The target is an antitoxin from Mycolicibacterium.

Target sequence: MVCTIGIGQLRGDTRNYVERVAAGETFEVLRRGRRIARLQAAHGCHDMLIAVPLNELRTRAARVFDRVAAGETIAVEYHGRTVAALRPCTGDVRAKPSRIPAAARQTPVA

Starting nanobody, numbered sequentially along the chain: EVQLVESGGGLVQPGGSLRLSCAASDYTISTNPSGWYRQAPGKGREFVAAIDSDGSTNYADSVKGRFTISRDNSKNTVYLQMNSLRAEDTAVYYCAARDRRRRSGFYWGQGTQVTVSS

Every structure here is a computed model, so read each effect on binding as a prediction rather than a measurement.

## Variant 1: position 34

Q: Ser34, in the binder's CDR1, grazes target Met48. Is complex formation favoured or disfavoured by Ser34Met?

A: Neither; predicted binding is about the same, and the starting design remains the current lead. The methionine also only grazes Met48, so its extra length apparently adds little.

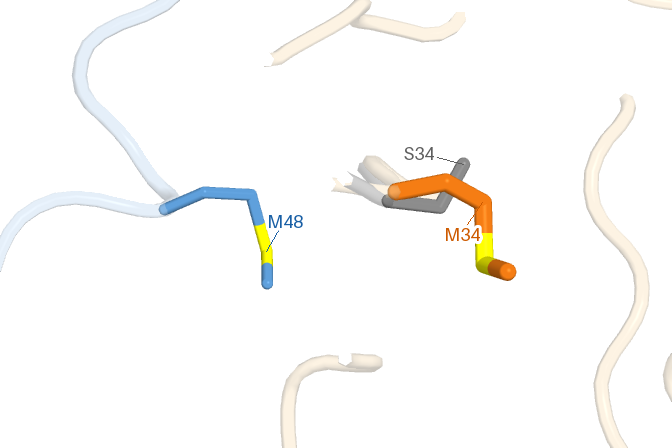
Ser34Met beside target Met48, with the old side chain gray, the new one orange and the target blue. In every panel, a dashed line is a polar contact in that particular model; the text counts only contacts that most of the models share.

## Variant 2: positions 58, 59 and 104

Q: In the binder, Asn58 rests against target Cys45 and hydrogen-bonds to its backbone, Tyr59 bonds through its own backbone to target Arg87, and Ser104 brushes target Glu77. After Asn58Tyr/Tyr59Phe/Ser104Ala, how well does it bind?

A: Probably less well than before, and the model cannot place it reliably. Losing the Asn58 hydrogen bond may matter, but the three mutations cannot be separated.

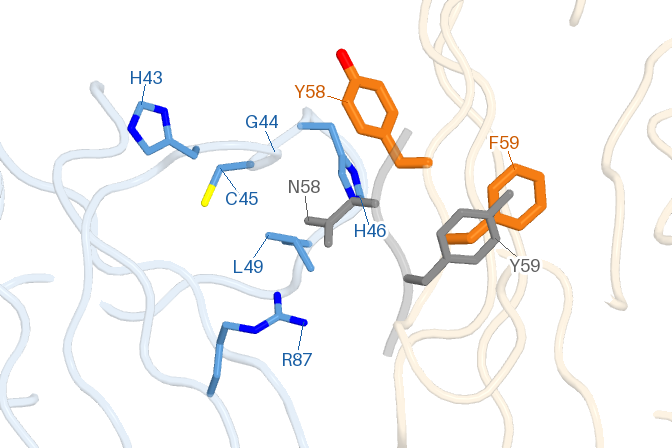
Asn58Tyr/Tyr59Phe with target His43 to His46, Leu49 and Arg87.

## Variant 3: position 106

Q: The binder's CDR3 lays Phe106 against target Met48, Leu49 and Ile50. If you tried Phe106Glu, what outcome would you anticipate?

A: A decline in predicted binding, with no dependable docking position. A charged carboxylate is probably a poor substitute for an aromatic ring against three hydrophobic residues.

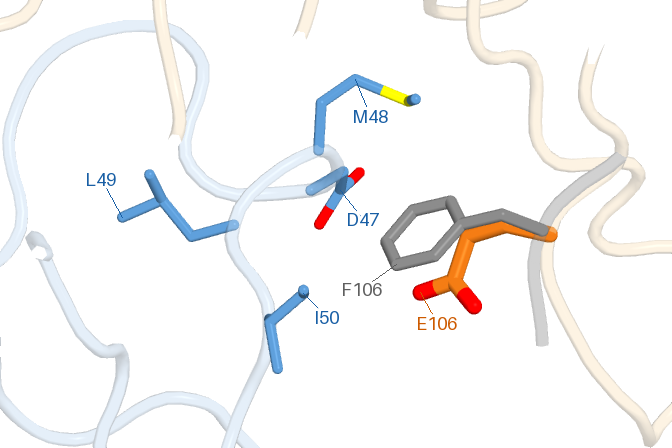
Phe106Glu overlaid on the lead's pose, with target Asp47 to Ile50.

## Variant 4: position 52

Q: Binder Asp52, in CDR2, contacts target Cys45 and lies near the like charge of target Asp47. Does Asp52Phe compromise recognition of the target?

A: Yes, recognition is predicted to suffer, and the binding geometry becomes uncertain. Removing the like charge might seem helpful, but a bulky, nonpolar ring may fit poorly so close to the target's backbone.

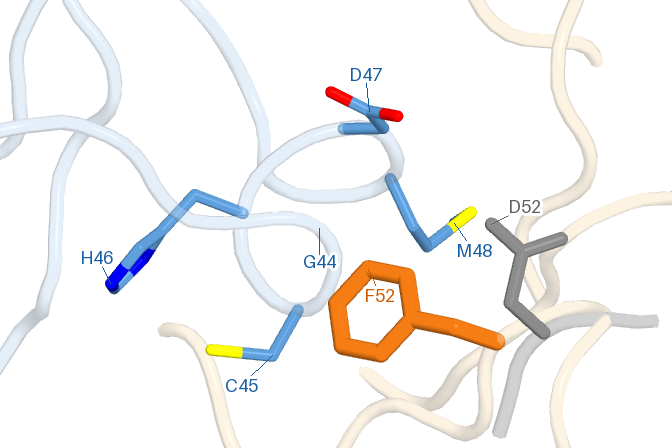
Asp52Phe with target Gly44 to Met48.

## Variant 5: positions 35, 51 and 106

Q: Binder Gly35 and Ile51 lightly touch target Met48 and Cys45 respectively, while binder Phe106 covers target Met48 to Ile50. Is complex formation favoured or disfavoured by Gly35Tyr/Ile51Leu/Phe106Ile?

A: Strongly disfavoured in the prediction, which yields no trustworthy arrangement. A tyrosine may not fit where glycine was, and the Phe106 ring is gone too; neither effect is isolated.

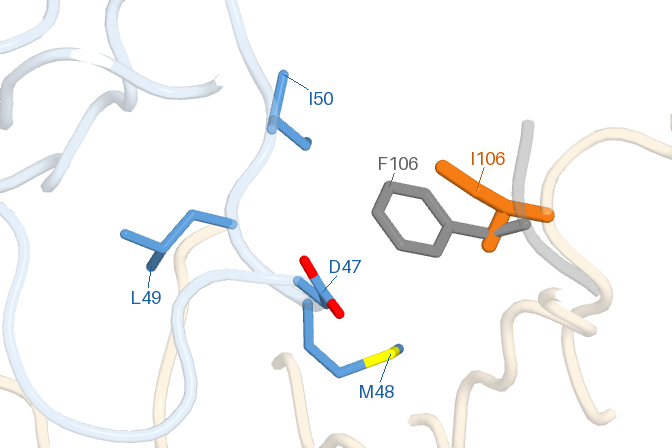
Phe106Ile overlaid on the lead's pose, with target Asp47 to Ile50.

## Variant 6: positions 50, 57 and 59

Q: Binder Ala50 nestles against target Cys45 and Met48, binder Thr57 skims target Gly44 and Cys45, and the backbone of binder Tyr59 bonds to target Arg87. After Ala50Leu/Thr57Ala/Tyr59Ser, how well does the nanobody bind?

A: Probably far less well, with its placement unresolved. Leucine could overfill the space that alanine occupies, although the other mutations may contribute.

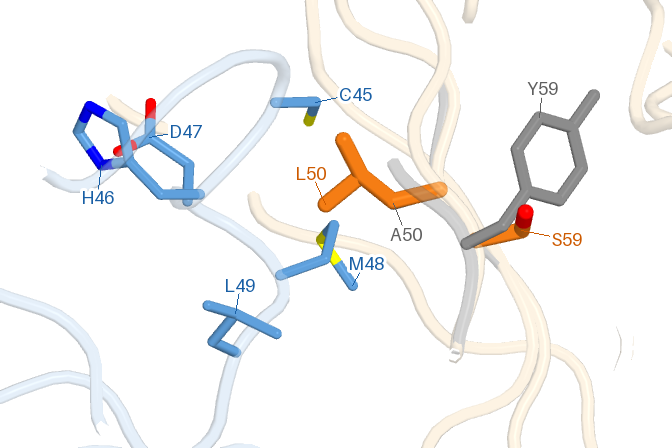
Ala50Leu/Tyr59Ser overlaid on the lead's pose, with target Cys45 to Leu49.

## Variant 7: positions 34, 51 and 59

Q: Binder Ser34 and Ile51 make marginal contact with target Met48 and Cys45, and binder Tyr59 has its backbone bond to target Arg87. What would you anticipate from Ser34Gly/Ile51Phe/Tyr59Phe?

A: A predicted decline, without a reliable model of the complex. The old contacts do not explain it, since two are slight and phenylalanine could keep the backbone bond.

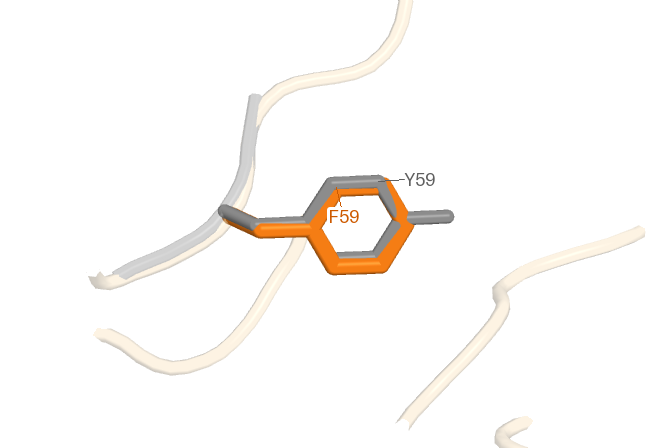
Tyr59Phe overlaid on the lead's pose, with no target residue near enough to draw.

## Variant 8: position 35

Q: Binder Gly35 just reaches target Met48. Does Gly35Leu compromise recognition?

A: Yes, severely, according to the prediction, and no convincing binding mode emerges. There is probably too little room for a large side chain here, which would also fit the result for the variant containing Gly35Tyr.

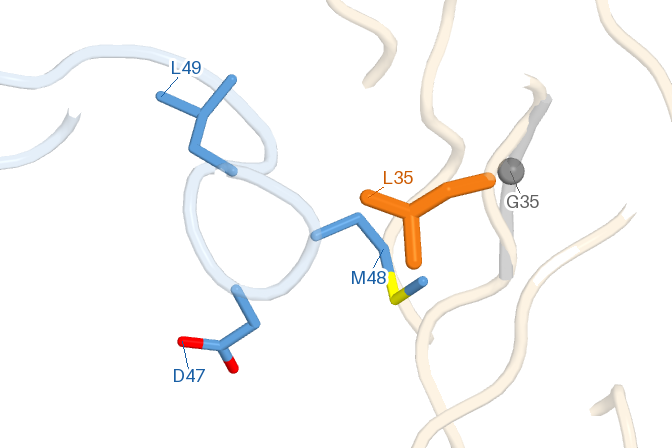
Gly35Leu overlaid on the lead's pose, with target Asp47 to Leu49.

## Variant 9: position 35

Q: At that same binder glycine, on the edge of target Met48, is complex formation favoured or disfavoured by Gly35Ala?

A: Neither; modelled binding is essentially unaffected, and the lead is unchanged. The added methyl makes fuller contact with Met48 without a clear benefit. The space seems to admit alanine but not leucine.

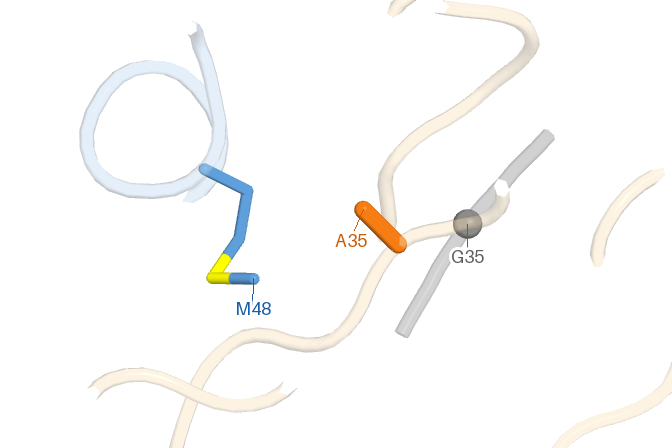
Gly35Ala beside target Met48.

## Variant 10: position 57

Q: Binder Thr57 brushes target Gly44 and Cys45. After Thr57Leu, how well does the nanobody bind?

A: Probably about as well as before, so the mutation is not kept. Leucine finds no lasting contact, and the binder shifts. Its Phe47 trades target Leu49 for His46, its Ala50 and Asp52 leave Cys45, and Asp52 now meets target Asp47 and bonds to its backbone. The gains and losses appear to cancel.

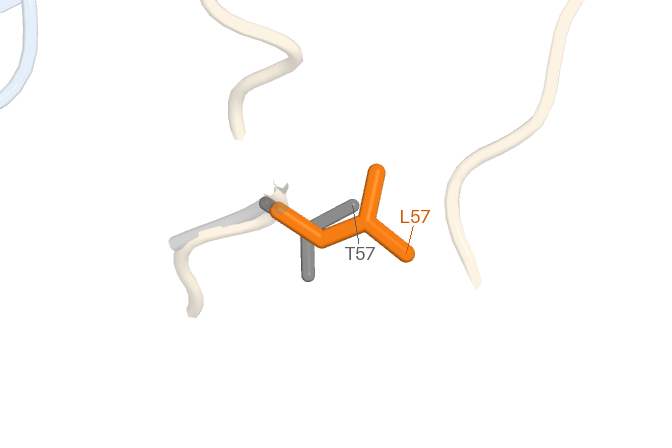
Thr57Leu with the old binder overlaid on the new pose and no target residue near enough to draw.

## Variant 11: positions 34, 59 and 104

Q: Binder Ser34 and Ser104 graze target Met48 and Glu77, while the backbone of binder Tyr59 bonds to target Arg87. If you tried Ser34Asn/Tyr59Gln/Ser104Tyr, what would you anticipate?

A: A decline in computed binding. Tyr104 lies against target Ala51 and Glu77, hydrogen-bonding to the latter, and binder Arg98 gains a bond to the target's Asp47 backbone. However, Asn34 still only grazes Met48, Gln59 scarcely reaches Arg87, and binder Asn58 loses its bond to Cys45. The CDR2 losses may outweigh the CDR3 gains.

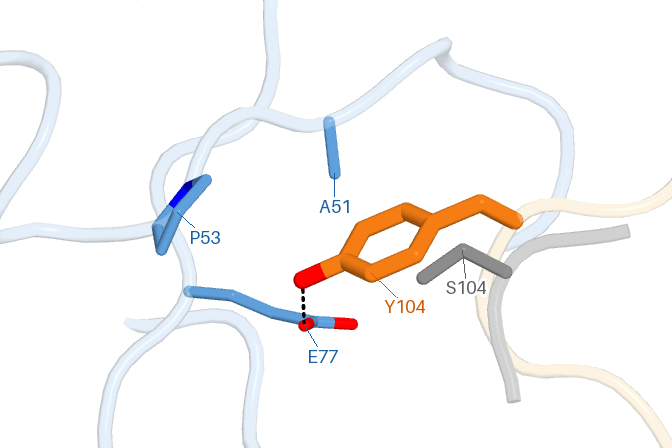
Ser104Tyr with target Ala51, Pro53 and Glu77.

## Variant 12: positions 35, 52 and 98

Q: Binder Gly35 borders target Met48, binder Asp52 contacts target Cys45 near Asp47, and binder Arg98 lightly touches target Asp47 and Met48. Does Gly35Lys/Asp52Asn/Arg98Leu compromise recognition?

A: Yes, predicted recognition is far poorer, and the binder's position is unclear. Lysine may crowd position 35, while leucine removes a positive charge near Asp47. The effect of Asp52Asn alone is unknown.

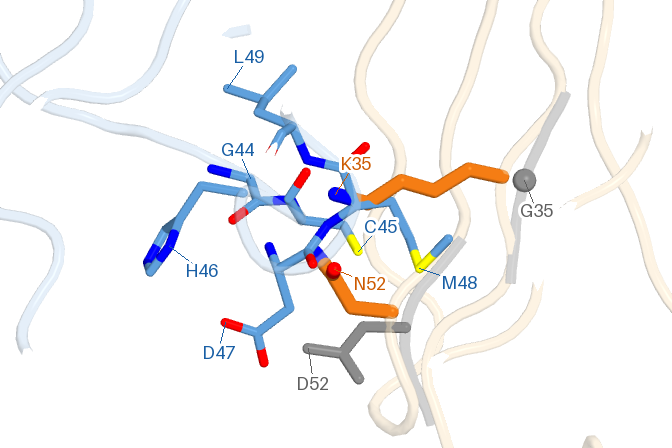
Gly35Lys/Asp52Asn overlaid on the lead's pose, with target Gly44 to Leu49.

## Variant 13: position 98

Q: Binder Arg98, in CDR3, has only slight contact with target Asp47 and Met48. Is complex formation favoured or disfavoured by Arg98Val?

A: Heavily disfavoured in the model, which offers no firm docking position. So slight a contact hardly explains the loss. Arginine may supply electrostatic attraction to Asp47 or support the loop's shape.

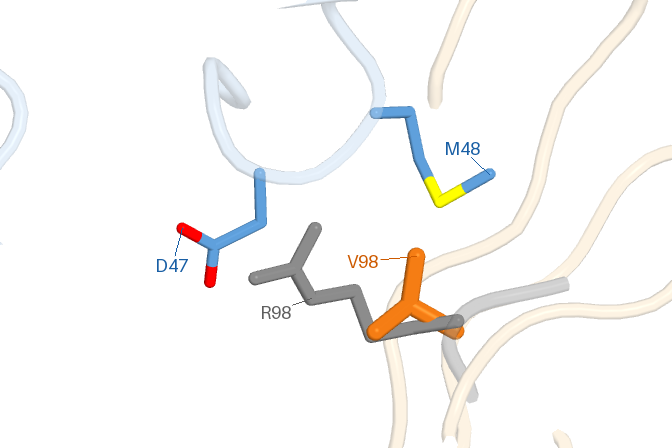
Arg98Val overlaid on the lead's pose, with target Asp47 and Met48.

## Variant 14: positions 34, 52 and 59

Q: Binder Ser34 skims target Met48, binder Asp52 rests on target Cys45, and binder Tyr59 makes its backbone bond to target Arg87. After Ser34Asp/Asp52Tyr/Tyr59Ile, how well does the nanobody bind?

A: Probably much less well, and its orientation is in doubt. The ring at 52 recalls Asp52Phe, and Asp34 could add repulsion from target Asp47, but no single cause is established.

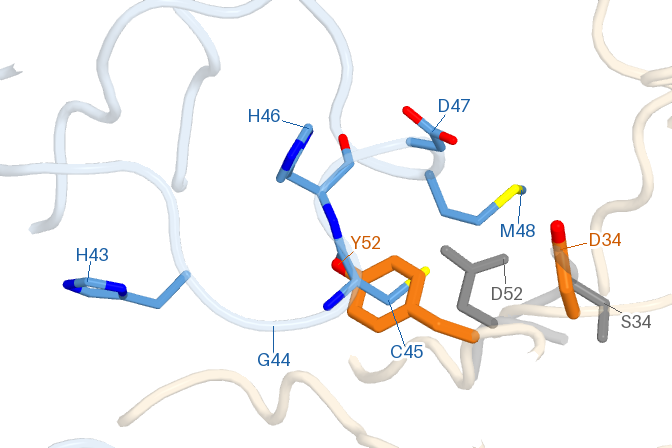
Ser34Asp/Asp52Tyr overlaid on the lead's pose, with target His43 to Met48.

## Variant 15: positions 33, 104 and 106

Q: Binder Pro33 sits against target Asp47 and Met48, binder Ser104 brushes target Glu77, and binder Phe106 covers target Met48 to Ile50. What would you anticipate from Pro33Lys/Ser104Gln/Phe106Tyr?

A: A predicted decline, with no well-defined complex. Losing proline's compact, rigid ring or bringing a hydroxyl to the hydrophobic patch could each be responsible.

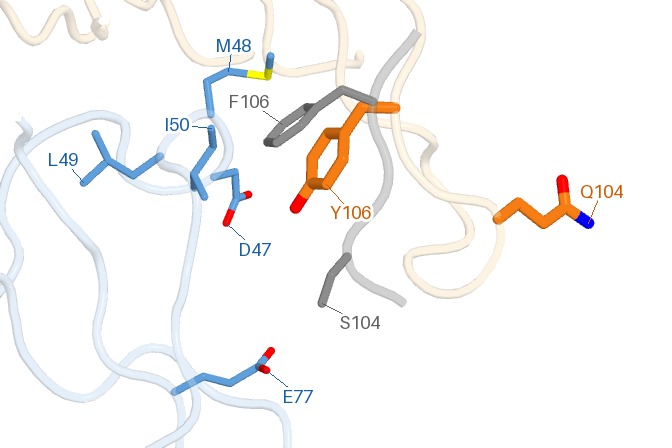
Ser104Gln/Phe106Tyr overlaid on the lead's pose, with target Asp47 to Ile50 and Glu77.

## Variant 16: position 56

Q: Binder Ser56, in CDR2, just touches target Gly44 and Cys45. Does Ser56Lys compromise recognition?

A: Yes, by a large predicted margin, and the model cannot settle on a placement. The old contacts give no clear explanation, though a flexible, positively charged side chain may be unwelcome here.

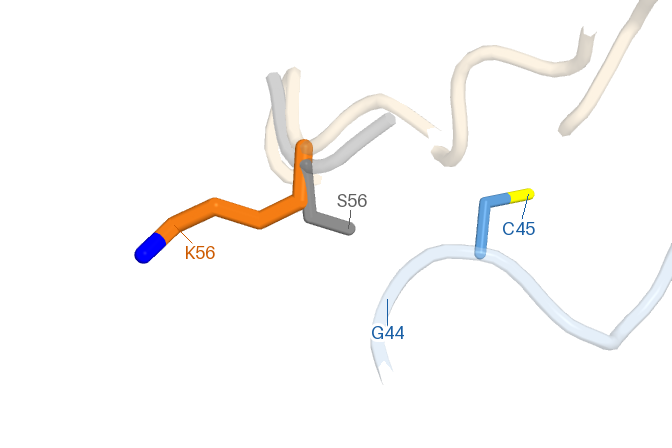
Ser56Lys overlaid on the lead's pose, with target Gly44 and Cys45.

## Variant 17: position 58

Q: Binder Asn58 leans on target Cys45 and hydrogen-bonds to its backbone. Is complex formation favoured or disfavoured by Asn58Glu?

A: Favoured in the prediction, and this variant becomes the current lead. Glu58 contacts target His46 and Thr73 and forms a salt bridge with Arg87. Elsewhere in the binder, Arg98 bonds to the backbone of target Asp47, Arg100 pairs with its charge, and Asp52 meets Gly44 and is no longer close to Asp47, although Phe106 loses Ile50. Better charge matching at both Arg87 and Asp47 probably underlies the gain.

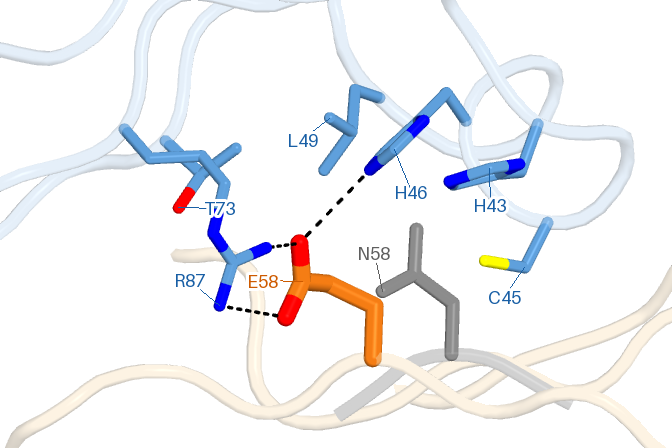
Asn58Glu with target His43, Cys45, His46, Leu49, Thr73 and Arg87.

## Variant 18: positions 58, 97 and 106

Q: In the current lead, Glu58 engages target His46, Thr73 and Arg87, Ala97 grazes target Met48, and Phe106 rests on Met48. After Glu58Tyr/Ala97Val/Phe106Leu, how well does the nanobody bind?

A: Probably far less well, so the lead keeps Glu58. Tyr58 contacts Thr73 but offers Arg87 a hydrogen bond in place of the salt bridge. Val97 only skims target Leu49, and Leu106 skims Leu49 and Ile50. The binder shifts, parting its Phe47, Ala50 and Asp52 from target Leu49, Cys45 and Gly44 respectively. The lost charge pair and looser packing may both contribute.

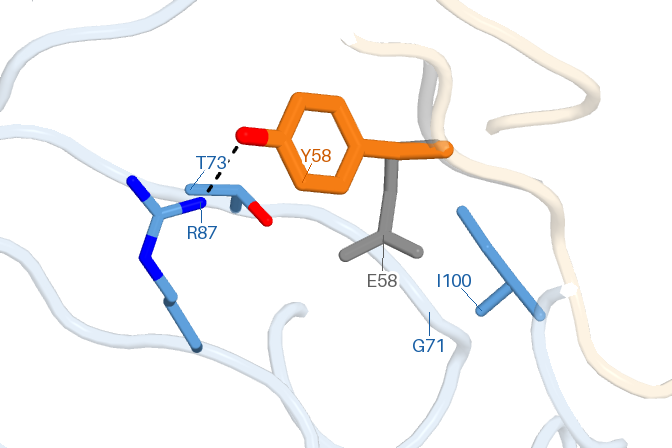
Glu58Tyr with target Gly71, Thr73, Arg87 and Ile100, the old binder overlaid on the new pose.

## Variant 19: positions 54, 56 and 97

Q: In the current lead, Asp54 has no consistent target contact, Ser56 brushes target Cys45, and Ala97 grazes target Met48. If you tried Asp54Gln/Ser56Tyr/Ala97Met, what would you anticipate?

A: An improvement in predicted binding, and all three mutations join the lead. Tyr56 lies against target His43, while Gln54 stays uninvolved and Met97 only grazes Met48. The binder shifts, its Asp52 gaining a bond to the target's Gly44 backbone and its Arg103 losing a salt bridge to target Glu77. Ring contact with His43 is a plausible reason, but the mutations were not tested separately.

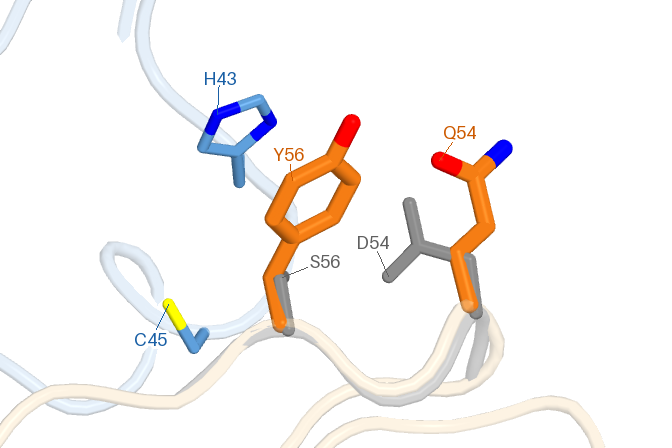
Asp54Gln/Ser56Tyr with target His43 and Cys45, the old binder overlaid on the new pose.

## What the predictions favour

The best design carries Asp54Gln/Ser56Tyr/Asn58Glu/Ala97Met. It is predicted to bind far better than the starting nanobody, with moderate confidence in its modelled interface.

Final sequence: EVQLVESGGGLVQPGGSLRLSCAASDYTISTNPSGWYRQAPGKGREFVAAIDSQGYTEYADSVKGRFTISRDNSKNTVYLQMNSLRAEDTAVYYCAMRDRRRRSGFYWGQGTQVTVSS

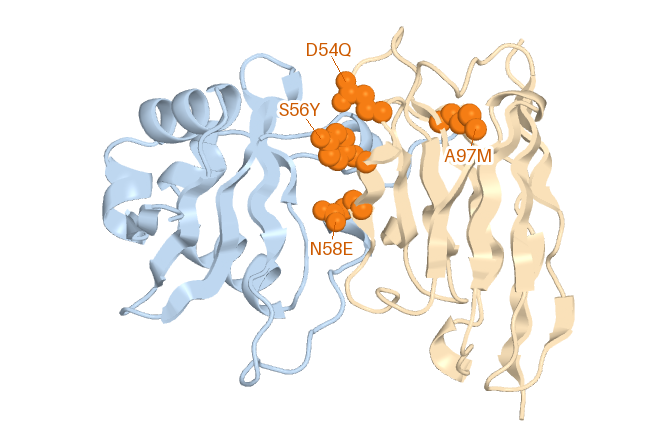
The final complex, with the target pale blue, the binder pale orange and the mutated side chains as orange spheres.

The interface centres on the target's largely helical stretch from His43 to Leu49. Target Met48 is surrounded by binder Pro33, Ala50 and Phe106, with binder Tyr37 bonding to its backbone and binder Phe47 covering Leu49. The predictions favour keeping this hydrophobic cluster, with glycine or alanine at binder position 35.

Around it, they favour matched charges and hydrogen bonds. Binder Glu58 pairs with target Arg87 and bonds to His46 and Thr73, while binder Arg98 and Arg100 engage the backbone and charge of target Asp47. The small, polar binder Asp52 bonds to the backbone of target Gly44 and Cys45, and binder Tyr56 offers a ring to target His43.

In the binder, the predictions argue against bulk at 35, an aromatic ring at 52, lysine at 56, a negative charge at 106 and a hydrophobic replacement for Arg98. Tyrosine at 58 and leucine at 50 are also suspect, though they were tried only alongside other mutations.